The target is a CSD domain-containing protein from Actinomycetota.

Target sequence: MPQGTVKWFDGGKGYGFISPEEGGGDLFVHFSGILGDDFKSLEEGESVSYEVSQGKRGPQAENVRRLSPPRPQQKPPAPRPPSRGPAPSASPDVPELLRMLAALRDANVLTPEEFRAKRDELVERL

Starting nanobody, numbered sequentially along the chain: QVQLVESGGGLVQVGGSLRLSCVVSGSYSDMAFMGWYRQAPGKRREMVADINGYGSTDYAGSVKGRFTISRDNAKKTSYLQMNNVKPEDTGVYYCRLDSRYDYWGQGTQVTVSS

Backbone model:
């Protein structure tokens, strides 16, 4: 049975990737491919066994089984990245969006023209 | 930190073509999903197209055959080629980078006029 290490898995998204022990690039895993009623998730650094199946959109791991506890995670959890674009359930108000837009201009992510165009779009929402 | 910037939006005549680009800054996995979504006034945001790290594409039925998504990992860019545009394609188009973390652009307006 192929074996590998969980690169990451997000229970909210329901998917992640396994780094195969044999190499060959990261392998997609969906929560439905994880064995067991007790586990609908995987932990970063876990050793797993799996089968490779050809899904509609490419290869994926199936019958994923946990083999050992995850290695201790030495890196702190990444900070939650800021959402860009429309937010779920409660949209940021226009002043907050304008502050985010100015930050992108100051970081040289936007040209002055793009900044002005997007600022004018947001102001129209007032 | 990852940021997305859309470009290429604007006014296009019915039956015309437009190419949207989304440049991603920052570090992310080549296996991340890249996608395009749109929102028309008074409607919910809907998926238009996406492309996974293996290059497999998926399209909304309303755009299949007219729109093409592609990605260039070396340029950290996704593209949406919009051909034979229709009035119902009018809306704000958002790019998405979907991986361990979910990232969205600010959106770009596409307006289809007769």
């Amino acid at each position: 049975m192929p074996q590998g290490t969980v690169k990451w898995f997000d229970g909210g998204k329901g998917y992640g990737f396994i780094s195969p022990e044999e190499g060959g690039g990261d392998l997609f895993v969906h929560f439905s491919g994880i064995l067991g009623d007790d586990f609908k998730s995987l932990e970063e650094g876990e050793s797993v066994s799996y089968e490779v199946s050809q899904g509609k959109r490419g290869p994926q791991a199936e019958n994923v089984r946990r083999l050992s506890p995850p290695r201790p995670q030495q890196k702190p959890p990444a900070p939650r990245p800021p959402s860009r674009g429309p937010a779920p359930s409660a949209s940021p108000d226009v002043p907050e969006l304008l502050r985010m837009l100015a930050a992108l201009r100051d970081a040289n992510v936007l040209t002055p023209e793009e900044f002005r165009a997007k600022r004018d779009e947001l102001v129209e929402r007032l | 930190q990852v940021q997305l910037v859309e470009s290429g939006g604007g006014l296009v005549q019915v039956g015309g073509s437009l190419r949207l680009s989304c440049v991603v800054s920052g570090s992310y996995s080549d296996m991340a999903f890249m996608g395009w979504y749109r929102q028309a006034p008074g409607k919910r945001r809907e998926m238009v197209a996406d492309i996974n790290g293996y290059g497999s594409t998926d399209y909304a039925g309303s755009v299949k055959g007219r729109f093409t998504i592609s990605r260039d990992n070396a340029k950290k860019t996704s593209y949406l080629q919009m051909n034979n545009v229709k009035p119902e394609d009018t809306g704000v188009y958002y790019c998405r980078l979907d991986s361990r973390y979910d990232y969205w652009g600010q959106g770009t307006q596409v307006t289809v006029s007769s």

All structures and binding outcomes here were computed, not measured, and reflect how a structure prediction model judged each variant's interface.

The first design combined Phe33Tyr, Ser56Ala and Ser99Thr, and was predicted to bind worse than the starting nanobody, which remained the parent. In the parent, Phe33 in CDR1 lay against the target's Tyr15 and Phe28, Ser56 in CDR2 hydrogen-bonded to target Arg57, and the backbone of Ser99 in CDR3 bonded to target Lys13. The variant could not be placed reliably, so no single change could be blamed.

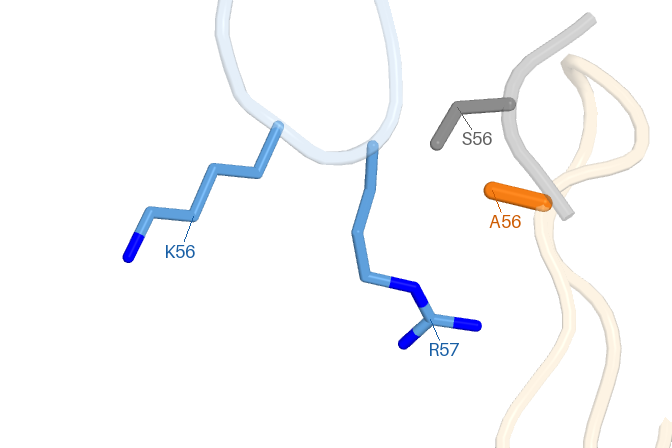
Ser56Ala beside target Lys56 and Arg57, with the old side chain in gray, the new one in orange and target residues in blue. The close-ups each come from a single predicted structure, whose polar contacts are dashed; only those that persist from model to model count as bonds in the text.

Phe33Tyr with Asn52Thr and Asp98Glu also came out behind in the prediction. Asn52 in CDR2 had hydrogen-bonded to the backbone of target Arg57, while Asp98 in CDR3 had formed a salt bridge with target Lys13 and a hydrogen bond with Tyr15. The shorter, branched threonine may have missed its backbone partner, but there was no dependable pose to check.

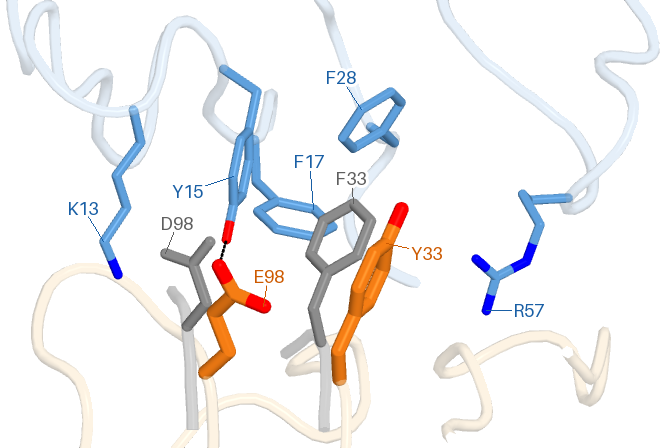
Asp98Glu and Phe33Tyr with target Lys13, Tyr15, Phe17, Phe28 and Arg57.

Next came Phe33Leu, Asn52Gln and Arg100Lys, together predicted to bind worse. Arg100 in CDR3 had rested on the target's Trp8 and paired with Glu44. Lysine keeps the charge but lacks the flat guanidinium group that suits an aromatic face. That was one possible cost, alongside the longer amide at binder position 52, though the modelled placement was too uncertain to tell.

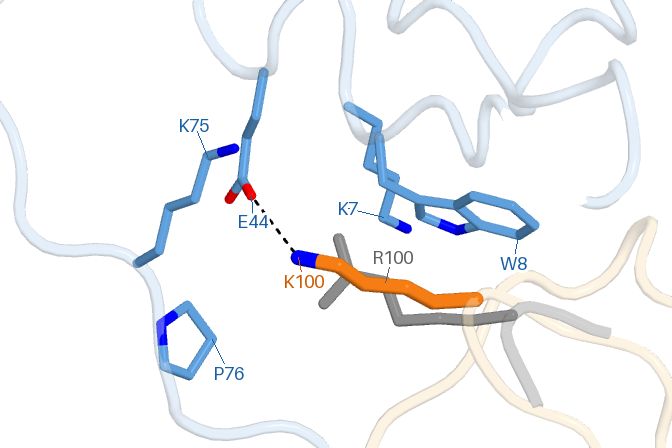
Arg100Lys near target Lys7, Trp8, Glu44, Lys75 and Pro76.

Met31Tyr, on its own, was predicted to bind better and became the new parent. This CDR1 methionine had touched only Phe17, on a target strand. Tyrosine kept that contact and also reached the loop residues Gly25 and Asp26, probably because a broad ring covers more of this surface than a thin, flexible chain. The binder shifted too, bringing its Tyr54 against target Phe28 and its Trp104 against target Gly85.

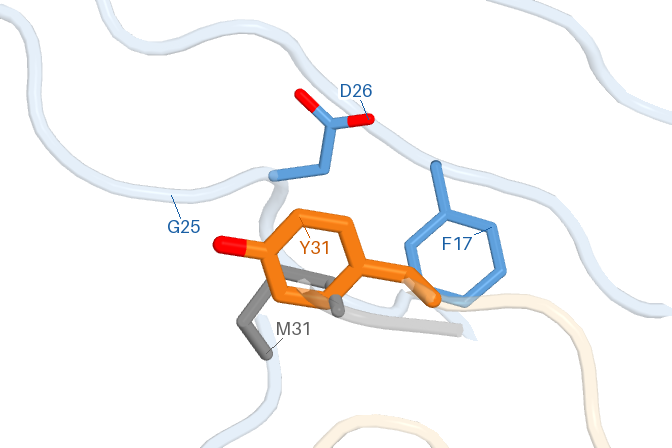
Met31Tyr with target Phe17, Gly25 and Asp26.

A design carrying Tyr28Phe, Tyr31Ile and Asp98Glu fell behind this parent in the prediction. The binder's Tyr28, in CDR1, had made no consistent contact, whereas Tyr31 had spanned target Phe17, Gly25 and Asp26. Isoleucine has neither the ring nor the reach, which made it a plausible culprit, although the change was not isolated and no clear pose emerged.

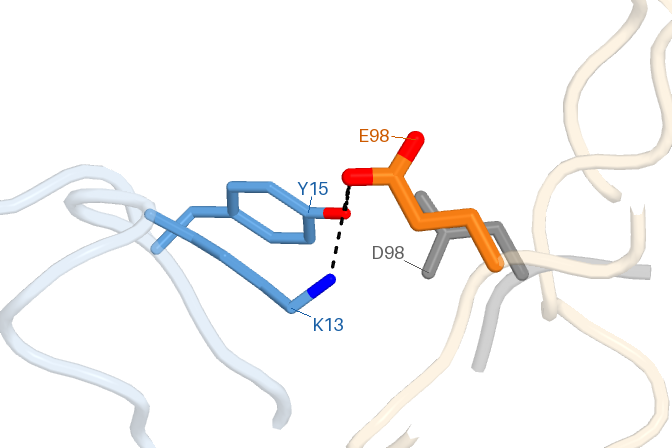
Asp98Glu beside target Lys13 and Tyr15.

Ser56Gly left predicted binding about the same, and the parent was kept. Glycine gave up the serine's side-chain hydrogen bond and packing with target Arg57 but retained the backbone hydrogen bond. The main chain therefore seemed to do the useful work at this position.

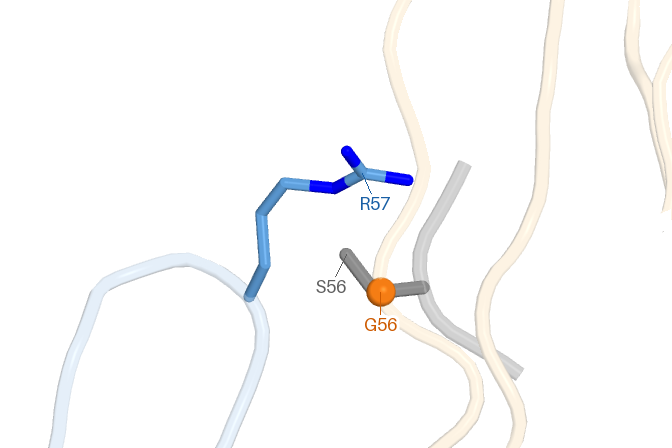
Ser56Gly next to target Arg57.

With Asp50Leu, Tyr54Phe and Ser99Trp, the nanobody was predicted to bind far worse. Leucine could not replace the salt bridge from Asp50 in CDR2 to target Arg57. Phenylalanine lacked the hydroxyl of Tyr54, a CDR2 residue that had hydrogen-bonded to the backbone of target Asp26 and Phe28. Tryptophan added considerable bulk near target Lys13. Any of these could have explained why no convincing complex formed in the model.

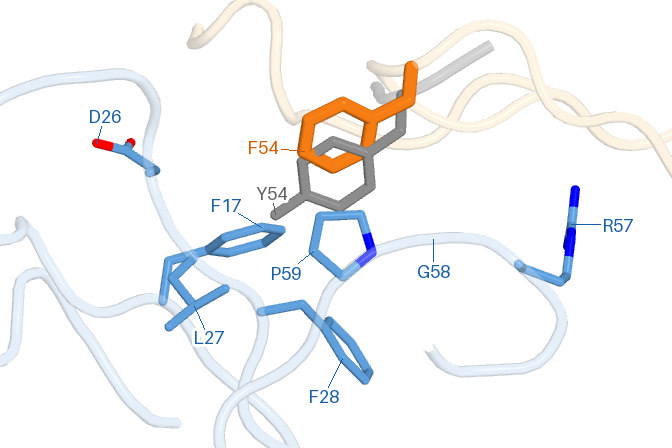
Tyr54Phe, laid onto the parent's pose, with target Phe17, Asp26, Phe28 and Pro59.

Tyr54Trp alone came out far behind in the prediction. Tyrosine had done two jobs, fitting against the target's Phe28 and Pro59 while bonding to the nearby backbone. Tryptophan is also aromatic, but it is wider and holds its hydrogen-bond donor elsewhere. The variant had no reliable pose, and I would infer that this site needs tyrosine's particular shape and hydroxyl.

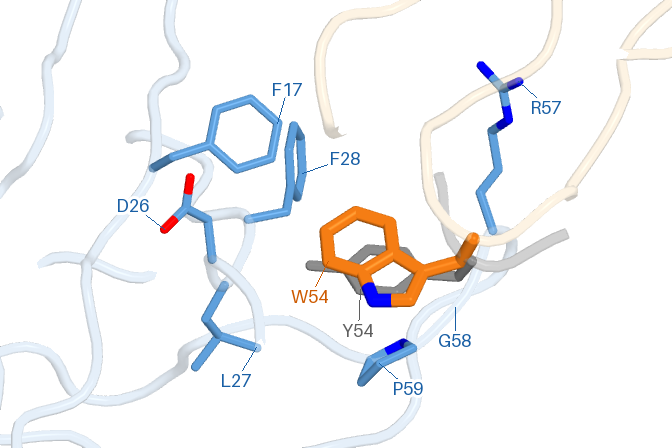
Tyr54Trp among target Phe17, Asp26, Leu27, Phe28 and Pro59.

The combination of Tyr31Asn, Asn52Asp and Asp98Glu was likewise predicted to bind far worse. It removed the ring lying on target Phe17 and turned the amide that bonded to the Arg57 backbone into a carboxylate, which cannot donate a hydrogen bond. Both were plausible costs, but the uncertain placement left each change's share unknown.

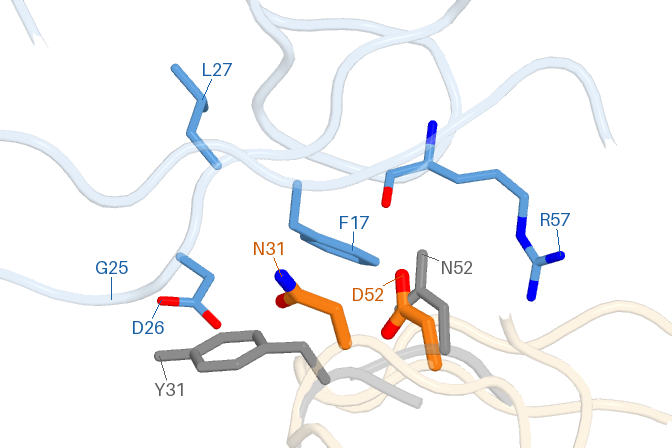
Tyr31Asn and Asn52Asp, laid onto the parent's pose, with target Phe17, Gly25, Asp26 and Arg57.

Tyr103Phe came out level with the parent in the prediction and was not kept. The CDR3 tyrosine had touched Ser83 in the target's proline-rich stretch. Phenylalanine made no lasting contact, and the binder's Trp104 also left target Gly85. Losing both at no apparent cost suggested that this stretch contributed little.

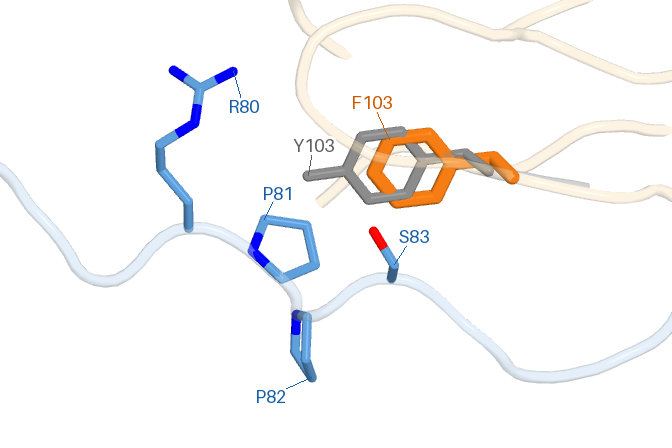
Tyr103Phe near target Arg80, Pro81, Pro82 and Ser83.

Asp50Glu, Ser56Leu and Asp98Thr together put the design far behind in the prediction. Two changes fell on residues that had held target Arg57, lengthening the acid and replacing a small side chain with a bulky one. The third removed a charge that had paired with target Lys13. Crowding around Arg57 was a reasonable guess, with no trustworthy pose to confirm it.

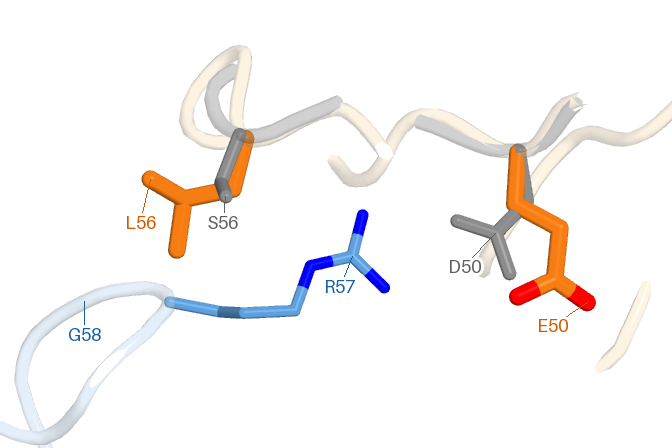
Ser56Leu and Asp50Glu, laid onto the parent's pose, beside target Arg57 and Gly58.

Phe33Val, Ser99Gly and Tyr101His came out ahead in the prediction, and all three were carried forward. Val33 lost the contact that phenylalanine had made with target Phe28, and Gly99 preserved the backbone hydrogen bond to target Lys13. In CDR3, Tyr101 had leaned on target Arg80, whereas histidine only grazed Lys13.

As the binder resettled, its Tyr54 gained contact with target Phe17 and its Arg96 no longer sat close to the like-charged Lys13, although Asp98 lost its hydrogen bond to target Tyr15. The smaller side chains may have allowed a better overall fit, but none could be credited individually.

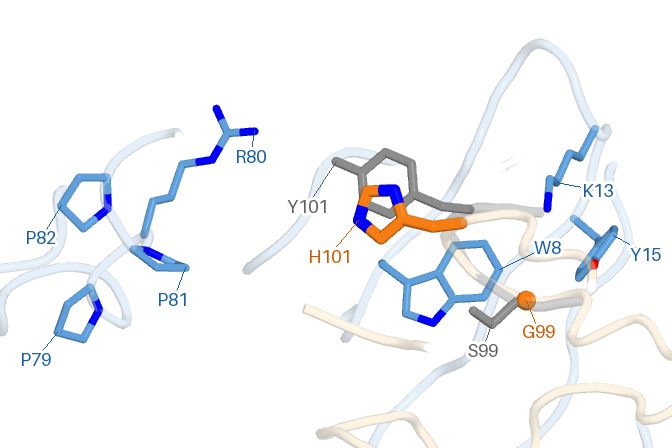
Tyr101His and Ser99Gly with target Trp8, Lys13, Tyr15 and Arg80.

Against this new parent, Asn52His, Ser56Tyr and Asp102Asn were predicted to bind far worse. Two rings replaced small residues that had hydrogen-bonded to target Arg57, and CDR3 lost an acid that had just brushed target Lys13. The model found no firm placement. The result again fitted the idea of limited room around Arg57, without proving it.

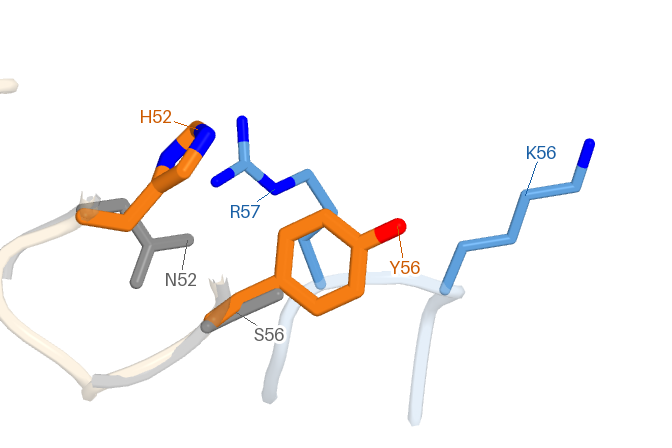
Ser56Tyr and Asn52His, laid onto the parent's pose, near target Lys56 and Arg57.

Tyr28Phe by itself made essentially no difference to predicted binding, so the parent stayed. The pose moved, but neither ring engaged the target consistently. This also made the change an unlikely cause of the earlier loss in which it had accompanied Tyr31Ile.

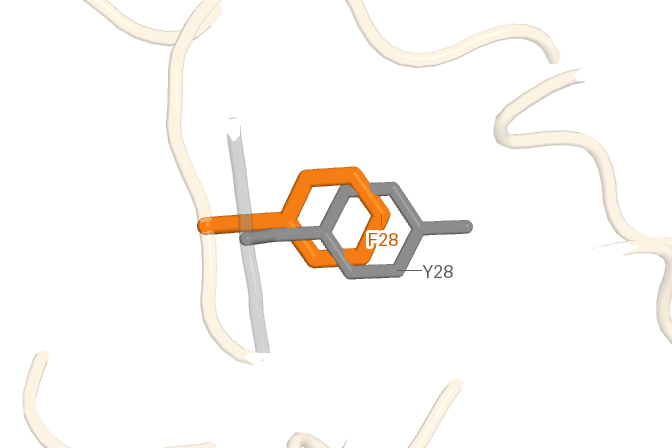
Tyr28Phe, with no target residue close enough to be drawn.

Asp98Glu, now made alone, was predicted to bind better and was adopted. The contacts did not readily explain this: aspartate had formed a salt bridge with target Lys13, while glutamate only skimmed Lys13 and Tyr15. In the shifted pose, the binder's Asp102 paired with Lys13, so the benefit may have been indirect. The same change had appeared in three losing combinations on earlier parents, a reminder that a group's result says little about each member.

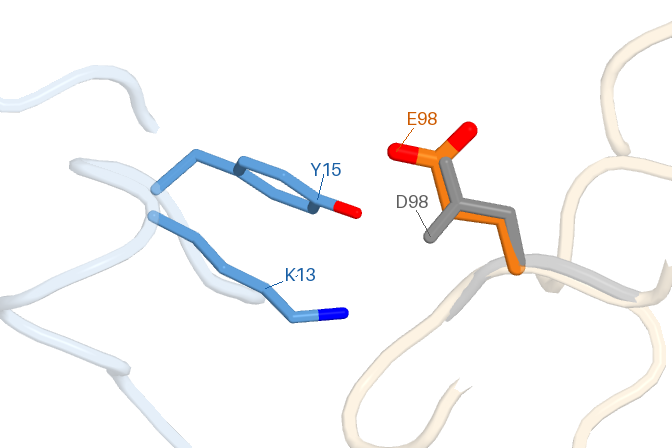
Asp98Glu with target Lys13 and Tyr15, the old binder laid onto the new pose.

Asp50Glu on that parent came out far behind in the prediction, with no credible pose. Aspartate had made a salt bridge to target Arg57, and glutamate carries the same charge just one methylene farther out. The pairing therefore appeared to depend on exact reach as well as charge.

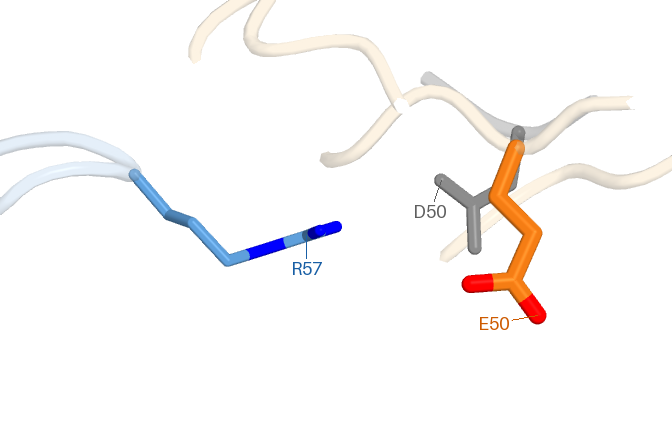
Asp50Glu beside target Arg57.

Arg100Phe was predicted to bind far worse. Arginine had both lain on the target's Trp8 and formed a salt bridge with Glu44. Phenylalanine could in principle stack on tryptophan but offers nothing to a carboxylate. The variant could not be placed with confidence, which suggested that a flat surface without the charge was not enough.

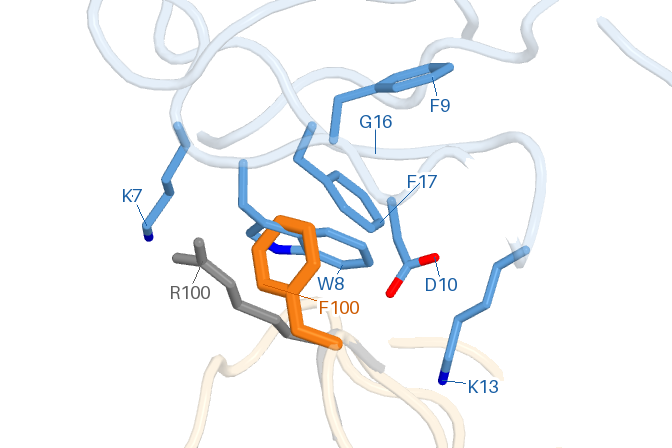
Arg100Phe, laid onto the parent's pose, near target Lys7, Trp8, Asp10 and Lys13.

The best design overall carried Met31Tyr, Phe33Val, Asp98Glu, Ser99Gly and Tyr101His. It was predicted to bind far better than the starting nanobody, although its modelled interface was only moderately confident.

Final sequence: QVQLVESGGGLVQVGGSLRLSCVVSGSYSDYAVMGWYRQAPGKRREMVADINGYGSTDYAGSVKGRFTISRDNAKKTSYLQMNNVKPEDTGVYYCRLEGRHDYWGQGTQVTVSS

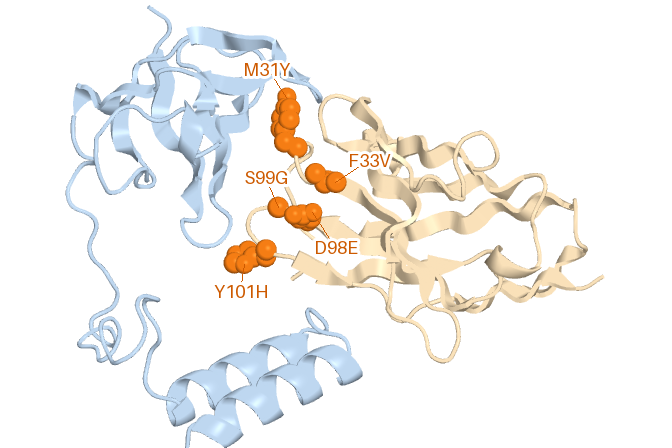
The final complex, with the target in pale blue, the binder in pale orange and the side chains that differ from the start as orange spheres.

For this target, the predictions favored two binder tyrosines on the exposed aromatic surface. Tyr31 covered target Phe17 and the Gly25–Asp26 loop, while Tyr54 met Phe17, Phe28 and Pro59 and bonded to the backbone. Around target Arg57, they favored a short acid at binder position 50, asparagine at 52 and a small residue at 56. In CDR3, they favored Arg100 to bridge target Trp8 and Glu44, and glutamate at 98, with the Gly99 backbone and Asp102 holding target Lys13.

The clearest things to avoid, by these predictions, were a longer acid at binder position 50, tryptophan at 54 and phenylalanine at 100. Bulk at 52, 56 or 99 and loss of the ring at 31 also looked unfavorable, but were tested only in combinations. An aromatic residue at binder position 33 appeared unnecessary, as did contacts with the target's proline-rich stretch.